Substitutions in a minibinder against an Acinetobacter BLUF domain-containing protein

Target sequence: MNMFHTKKWYFVKGVSRVKLHALCYCSVRRGSHENLLDEIHDILEVAKKFNKKHNITGVLYYSEGRFFQYIEGLERVIEDLFDHIAVDPRHHYVHYFGTNLIYERRFSGWSMKYVQKNSRVELFFKNRGEKTLMSLGLNESNLPDFLDELVLAE

Starting binder sequence: SEEEDTEEFINIAIMIISEASRVELSEEANRELFARFREAIRRRGVNPGRLSREGRRELLMDLEEIFQEFLRQ

Predicted starting complex, target first:
């Protein structure tokens, strides 16, 4: 159950109001390095098609064998999608951070933005005394800042 | 778009090749390799987003050769 039930439909000009939610998770990739290119390609191709069809936006981050994904859309739709993602054999040790009501999309215009290890994200970790996503220990206090860095990543 | 698909492919290719080669690239080296990979793809007239699995692997092999030549600088 979503803990933010006090939030209501909010205004979209010229259309009926719709509640937006977001969820995210991190996980560990399963697979050999030789399959990495095809796996990322296939994940992004499928995600972009599905997300565009279902009005989902989001970001996929990959670094050093770890995935992080954040998606935005209708609650039932994104939770059903996550149920399929959670059992995907291409990863394991899936850590779900929950589903929360949001007021606006962070990744509007991106059916699935792809971000990999880069200097911006590395600096984000270093400023917090960490080297990796795993050692950072994502939680409710640092997750918004991490998402902001992913929005700005190129 | 085709431009976005190409840039996405190039970023993934650089990551894969650099990790396989156990090389850490500076931002400047990464930018230079990106430009070389973009030009190589342009010359071949391919759209990486529309290539078959075999086509993507062949392209990756071609880009790896460019990467290794770059390292010999």
């Amino acid at each position: 159950m979503n803990m933010f039930h006090t939030k209501k439909w909010y205004f979209v000009k010229g259309v009926s109001r719709v509640k937006l939610h977001a969820l995210c998770y991190c996980s560990v990739r399963r697979g050999s390095h030789e399959n990495l290119l095809d796996e990322i390609h296939d994940i992004l191709e499928v995600a972009k098609k599905f997300n565009k069809k279902h009005n989902i936006t989001g970001v996929l981050y990959y670094s050093e064998g770890r995935f992080f994904q954040y998606i935005e859309g209708l609650e039932r739709v994104i939770e059903d999608l996550f149920d399929h993602i959670a059992v995907d054999p291409r990863h394991h040790y899936v850590h779900y951070f929950g589903t929360n009501l949001i007021y606006e999309r962070r990744f509007s215009g991106w059916s699935m933005k792809y971000v990999q290890k880069n200097s911006r994200v590395e600096l984000f970790f270093k400023n917090r005394g960490e080297k990796t996503l795993m050692s950072l220990g994502l939680n409710e206090s640092n997750l918004p800042d991490f998402l902001d860095e992913l929005v700005l990543a190129e | 778009s085709e431009e976005e698909d190409t840039e996405e492919f190039i970023n993934i290719a650089i990551m894969i090749i650099s990790e396989a080669s156990r090389v850490e690239l500076s931002e400047e080296a990464n930018r230079e390799l990106f430009a070389r990979f973009r030009e190589a793809i342009r010359r071949r007239g391919v759209n990486p987003g529309r290539l078959s699995r075999e086509g993507r692997r062949e392209l990756l092999m071609d880009l790896e050769e460019i990467f290794q030549e770059f390292l010999r600088q």

All structures and binding effects here are computed predictions, not experimental measurements.

1. A13L enlarges the binder's Ala13, a first-helix residue with no steady target contact. Statement: this substitution would impair predicted recognition of the target. True?

Result: True, and severely. The variant cannot be placed reliably on the target, so no contacts explain the loss. The starting design remains the current lead.

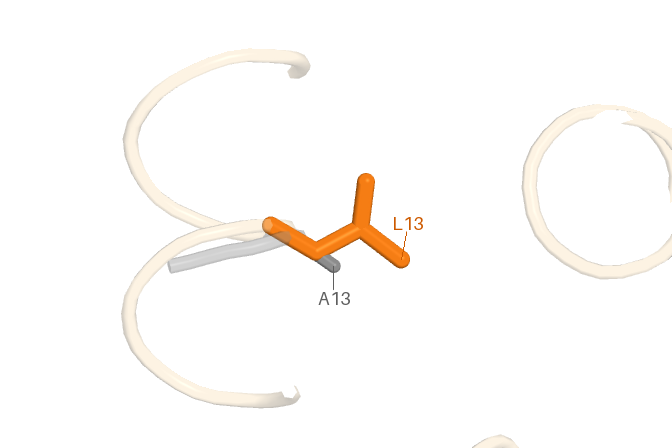
A13L overlaid on the earlier pose, with the old side chain gray and the new orange; target residues, blue in close-ups, are too distant to be drawn. Throughout, dashed lines are the polar contacts of just the one model drawn; some don't hold up in repeat predictions, and the text doesn't count them.

2. R56H and R57H replace two third-helix arginines. Both form salt bridges with target Asp38, and they hydrogen-bond to target His41 and Asn35, respectively. How would predicted binding shift?

Result: It would likely weaken greatly. No dependable binding arrangement emerges. Histidine, shorter and mostly neutral, probably cannot sustain the salt bridges, though either substitution could be responsible.

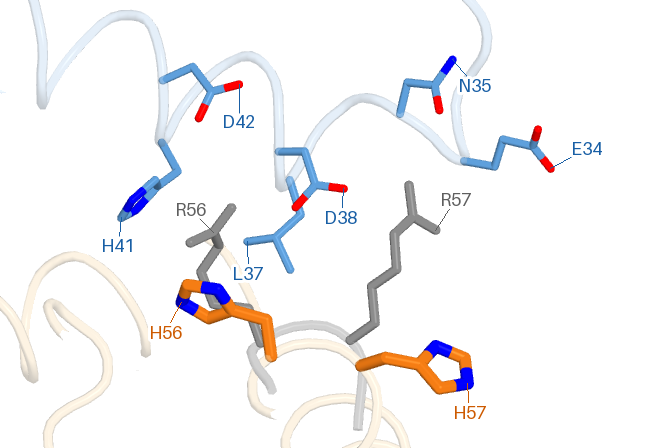
R56H and R57H overlaid on the earlier pose, near target Asn35, Asp38 and His41.

3. R56S changes only the binder's Arg56, the partner of target Asp38 and His41. Does it compromise predicted binding relative to the current lead?

Result: Yes, badly. The binder's placement becomes uncertain even with its Arg57 intact, suggesting that position 56 needs arginine's reach and positive charge.

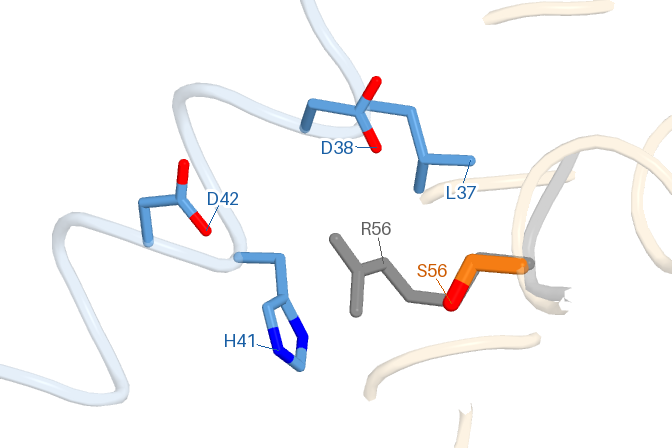
R56S overlaid on the earlier pose, near target Asp38, His41 and Asp42.

4. R56N swaps the same arginine for a short amide, while L60F enlarges the binder's Leu60, which rests against target Leu37. Might this pair make a weaker predicted binder?

Result: Yes, a far weaker one, with no trustworthy placement. Losing the arginine could suffice, as in round 3, so the phenylalanine's effect is unknown.

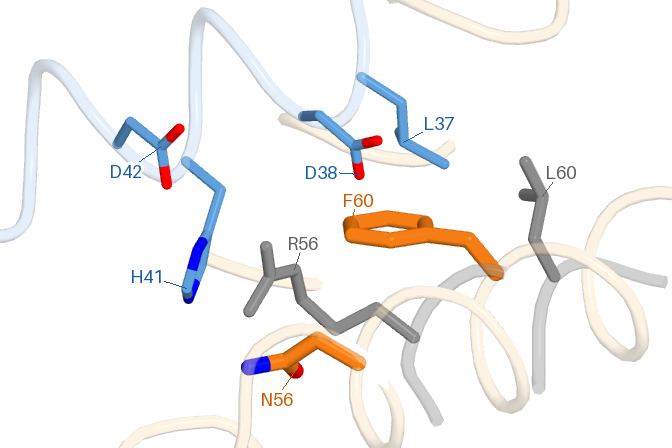
R56N and L60F with target Leu37, Asp38, His41 and Asp42.

5. A20G removes the methyl group of the binder's Ala20, which grazes target His33 from the first helix. True or false: predicted binding strengthens.

Result: True, it improves, and A20G joins the current lead. Gly20 still only grazes that histidine. Elsewhere, binder Glu24 gains a salt bridge with target Lys117, and binder Ile12 loses its packing against target Leu37. Glycine may let the end of the helix and the following loop settle differently.

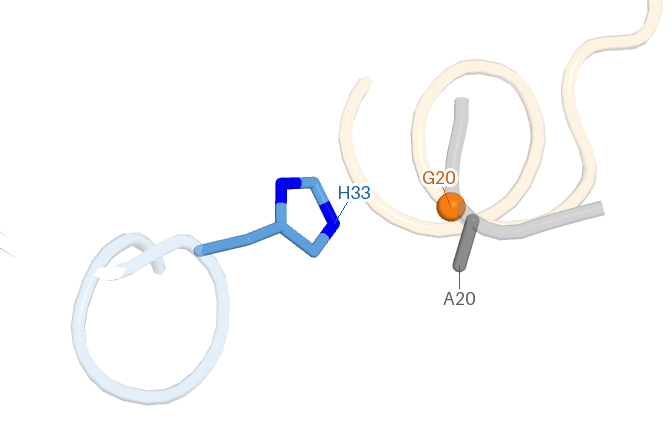
A20G beside target His33.

6. I16V trims the binder's Ile16, which lies against target His33, Leu36 and Leu37. R44Q changes a second-helix residue with no steady target contact. Statement: the pair would impair predicted recognition. True?

Result: Not true; predicted recognition improves greatly, and both substitutions are carried forward. Val16 keeps the leucine contacts and a backbone hydrogen bond to target His33, but stops packing against that histidine. Binder Gly20 gains a backbone hydrogen bond to it, and binder Ile12 regains target Leu37. The smaller side chain may let the helix seat better, although its effect is not separated from that of R44Q.

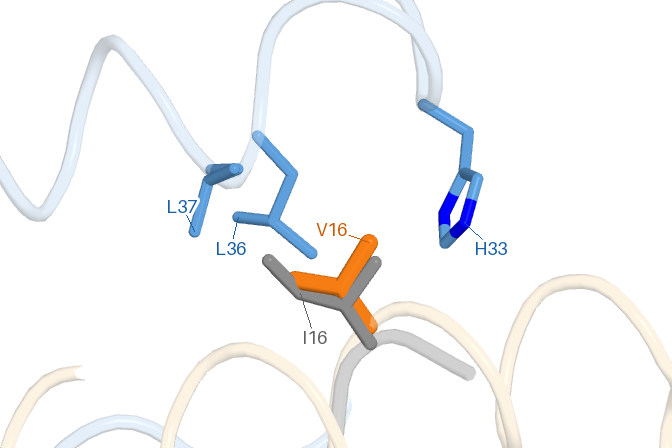
I16V with target His33, Leu36 and Leu37.

7. E19N shortens and neutralizes the binder's Glu19, a first-helix residue that brushes target His33, Leu36, Tyr62 and Glu64. How would predicted binding shift?

Result: It would likely weaken. Asn19 retains only a faint contact with target His33, and new packing between binder Glu27 and target Ser119 does not compensate. Glutamate's length or charge seems useful even where its contacts are light.

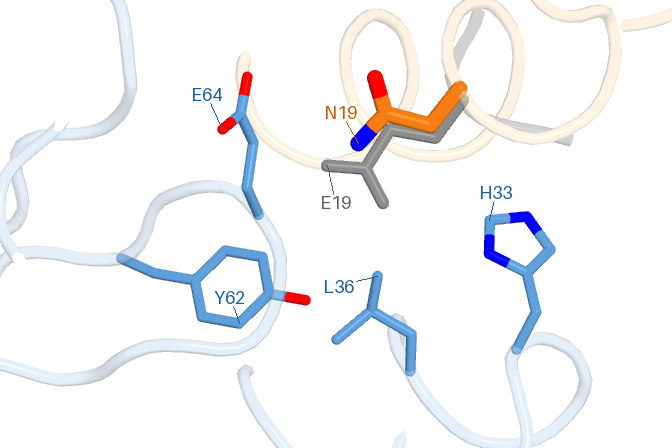
E19N with target His33, Leu36, Tyr62 and Glu64.

8. I12F puts an aromatic ring in place of the binder's Ile12, which nestles against target Leu37, Ile40 and Tyr114. Does it compromise predicted binding?

Result: Yes, heavily. The variant has no well-defined position on the target. Both side chains are hydrophobic, so the likely problem is shape: a broad, rigid ring may not fit where isoleucine does.

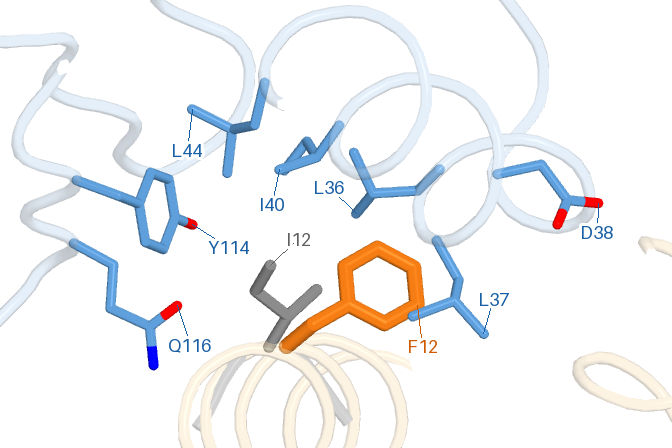
I12F overlaid on the earlier pose, near target Leu37, Ile40 and Tyr114.

9. M15R puts a charge at the binder's Met15, which lies across target Leu36, Tyr62 and Gln116. R31E reverses a second-helix charge with no steady target partner. Might these make a weaker predicted binder?

Result: Yes, much weaker. Arg15 keeps target Tyr62 and Gln116 but loses Leu36. The backbone hydrogen bonds involving binder Asn11 and Gly20 also go, as does a salt bridge from binder Arg56 to target Asp42. A charged group probably suits this partly nonpolar patch poorly, though R31E may contribute.

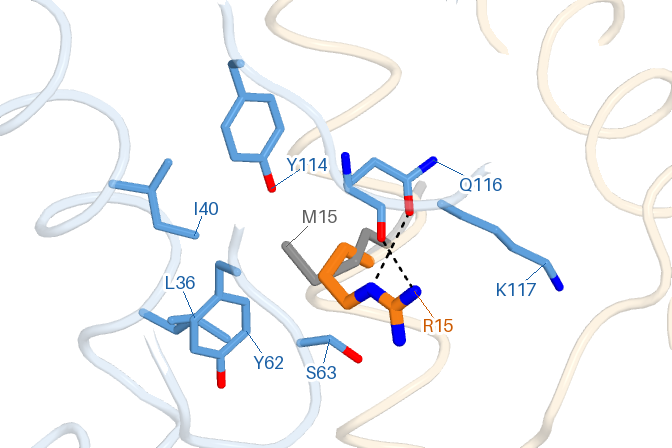
M15R near target Leu36, Tyr62 and Gln116.

10. A13L is paired with I41L. The binder's Ala13 now lightly touches target Leu37, while its Ile41, in the second helix, has no steady target contact. True or false: the pair strengthens predicted binding.

Result: True, it improves, and both enter the current lead. Leu13 presses against target Leu37, taking over from binder Phe9 and Ile12, and binder Glu19 gains packing against target His33. A13L alone is very damaging in round 1, so its effect apparently depends on context. The intervening substitutions or I41L may make room for it.

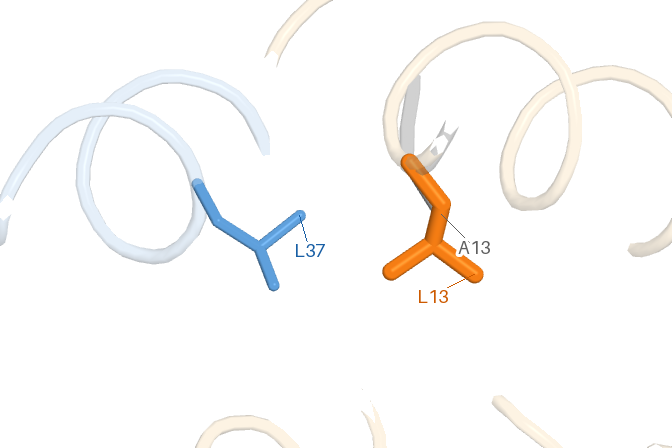
A13L beside target Leu37.

11. E19K reverses the charge of binder Glu19, now lying against target His33 and Tyr62 and hydrogen-bonded to Tyr62 and the Glu64 backbone. R56A truncates the binder arginine that engages target Asp38, His41 and Asp42. Statement: these would impair predicted recognition. True?

Result: True, by a wide margin. The modelled binder sits differently, with its Lys19 meeting target Phe82, Asp83 and Tyr96 and its Ala56 against target Val87. Removing two polar anchors together probably destabilizes the original arrangement.

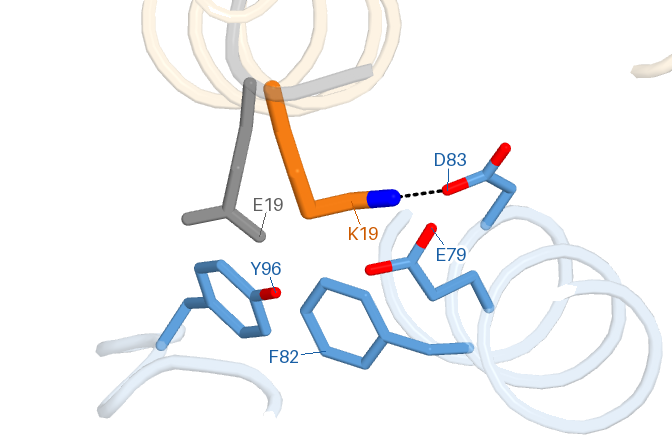
E19K with the old binder overlaid on the new pose, near target Phe82, Asp83 and Tyr96.

12. V16I restores isoleucine where binder Val16 meets target Leu36 and Leu37. E19Q neutralizes binder Glu19, the partner of target Tyr62, while preserving its length. How would predicted binding shift?

Result: It would likely weaken sharply. Ile16 again leans on target His33, while Gln19 loses the glutamate's hydrogen bonds and only skims the surface. Length alone may be insufficient at position 19, or isoleucine may crowd the histidine; this round cannot separate the two.

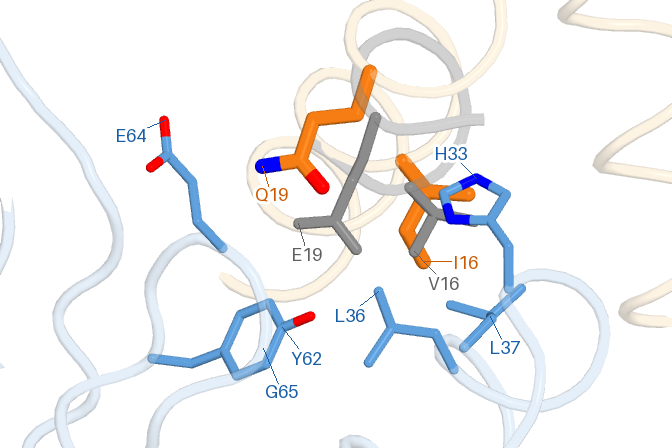
V16I and E19Q near target His33, Leu36, Leu37, Tyr62 and Glu64.

13. E19Y replaces the same hydrogen-bonding glutamate with an aromatic residue, and L60F does likewise where binder Leu60 meets target Leu37. Do they compromise predicted binding?

Result: Yes, severely. Tyr19 contacts target His33 but lacks the hydrogen bonds to Tyr62 and Glu64, while Phe60 keeps target Leu37. Binder Glu8 and Phe9 gain packing, but binder Asp5 approaches the like-charged target Glu45. The lost hydrogen bonds are a plausible cause, though neither substitution is tested alone.

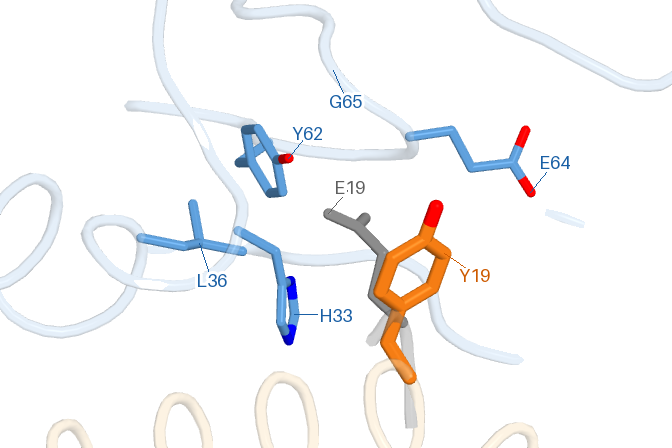
E19Y near target His33, Tyr62 and Glu64.

14. V16L enlarges binder Val16 beside target Leu36 and Leu37. E27P puts proline in the second helix, where binder Glu27 just reaches target Ser119. Might the outcome be a weaker predicted binder?

Result: Yes, far weaker, and no reliable complex emerges. Leucine may overfill the space that valine occupies, and proline may distort its helix. Either could explain the loss.

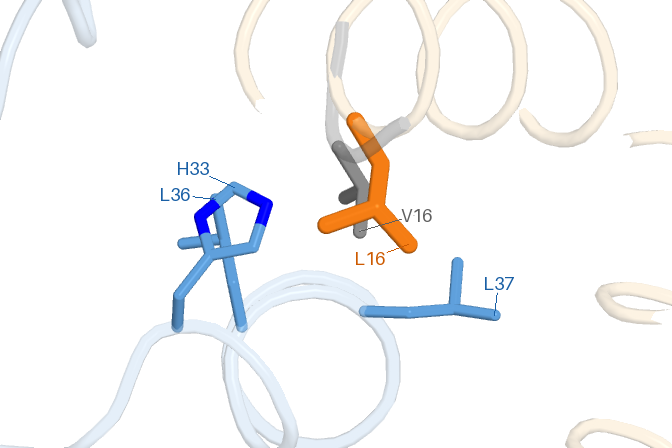
V16L with target His33, Leu36 and Leu37.

15. M15F puts a ring where binder Met15 meets target Leu36, Tyr62 and Gln116. L60E puts an acid where binder Leu60 meets target Leu37. True or false: predicted binding strengthens.

Result: False; it gets weaker. Phe15 loses target Leu36, as arginine does in round 9, and binder Glu19 loses its packing against target His33 and its hydrogen bond to Tyr62. Glu60 still contacts target Leu37. Flexible methionine may fit better than a ring, and a charge beside leucine may add its own cost.

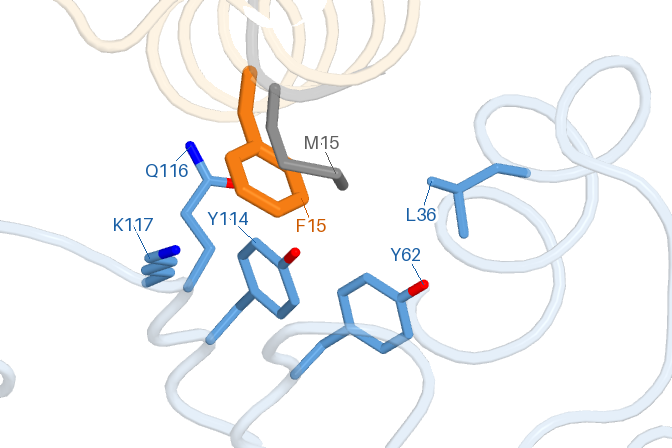
M15F near target Leu36, Tyr62 and Gln116.

16. R57H replaces the binder's Arg57, which now makes only glancing contact with target Glu34 and Asp38. Statement: this would impair predicted recognition. True?

Result: Not true; it stays about steady, and the current lead is retained. His57 has no lasting target contact, suggesting that this position contributes little in the present design.

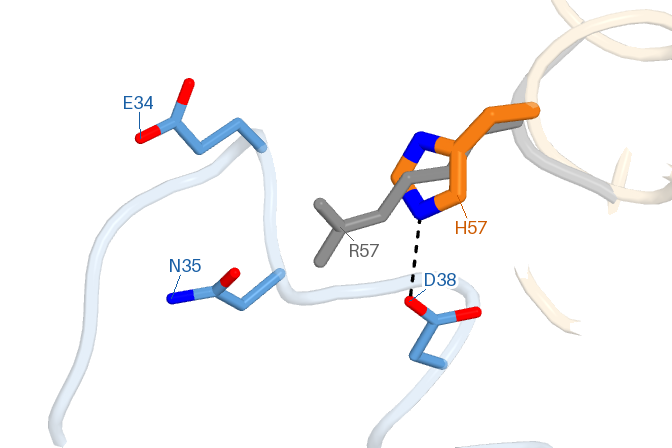
R57H with target Glu34, Asn35 and Asp38.

17. F9A removes the ring of binder Phe9, now only brushing target Leu37. E27D shortens binder Glu27, which loosely contacts target Ser119. How would predicted binding shift?

Result: It would probably not shift, and neither substitution is kept. Ala9 has no steady target contact, while Asp27 hydrogen-bonds to target Ser119. Both positions may be peripheral, or a small loss and gain may cancel.

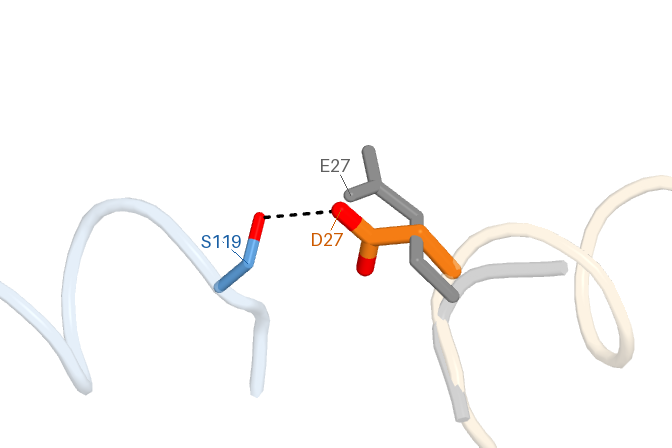
E27D beside target Ser119.

The best design comes from round 10 and carries A13L, I16V, A20G, I41L and R44Q. It is predicted to bind far better than the starting design, with a confidently modelled interface.

Final binder sequence: SEEEDTEEFINILIMVISEGSRVELSEEANRELFARFREALRRQGVNPGRLSREGRRELLMDLEEIFQEFLRQ

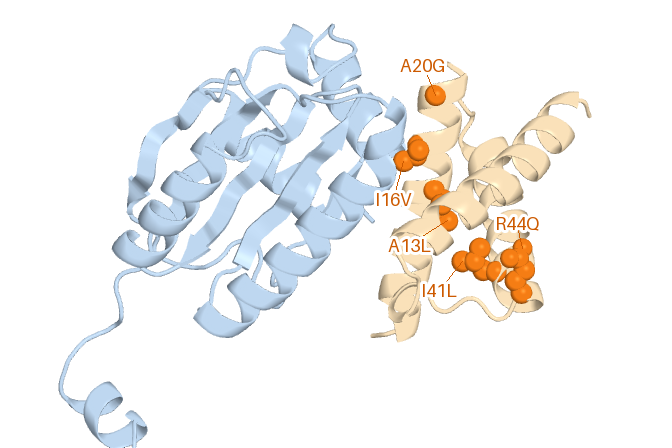
The final complex, with the target pale blue, the binder pale orange and side chains that differ from the start as orange spheres.

The predictions favor a closely fitted nonpolar face on the binder's first helix: Ile12 against target Ile40 and Tyr114, Met15 across target Leu36, Tyr62 and Gln116, and compact Val16 against target Leu36 and Leu37. Binder Leu60 also covers target Leu37, as does binder Leu13 when the surrounding sequence accommodates it.

Around that face, they favor binder Gly20 beside target His33, binder Glu19 hydrogen-bonded to target Tyr62 and the Glu64 backbone, and binder Arg56 reaching target Asp38, His41 and Asp42. Salt bridges from binder Arg53 to the same aspartates, and from binder Asp5 and Glu8 to target Lys48, are modelled but untested by substitution.

Binder positions 9, 27 and 57 appear to tolerate alanine, aspartate and histidine, respectively, in the final design. The predictions most directly discourage replacing binder Arg56 or Glu19, or putting phenylalanine at position 12. On the less certain evidence of paired substitutions, they also discourage larger residues at 16, charged or aromatic residues at 15 and 60, and proline at 27.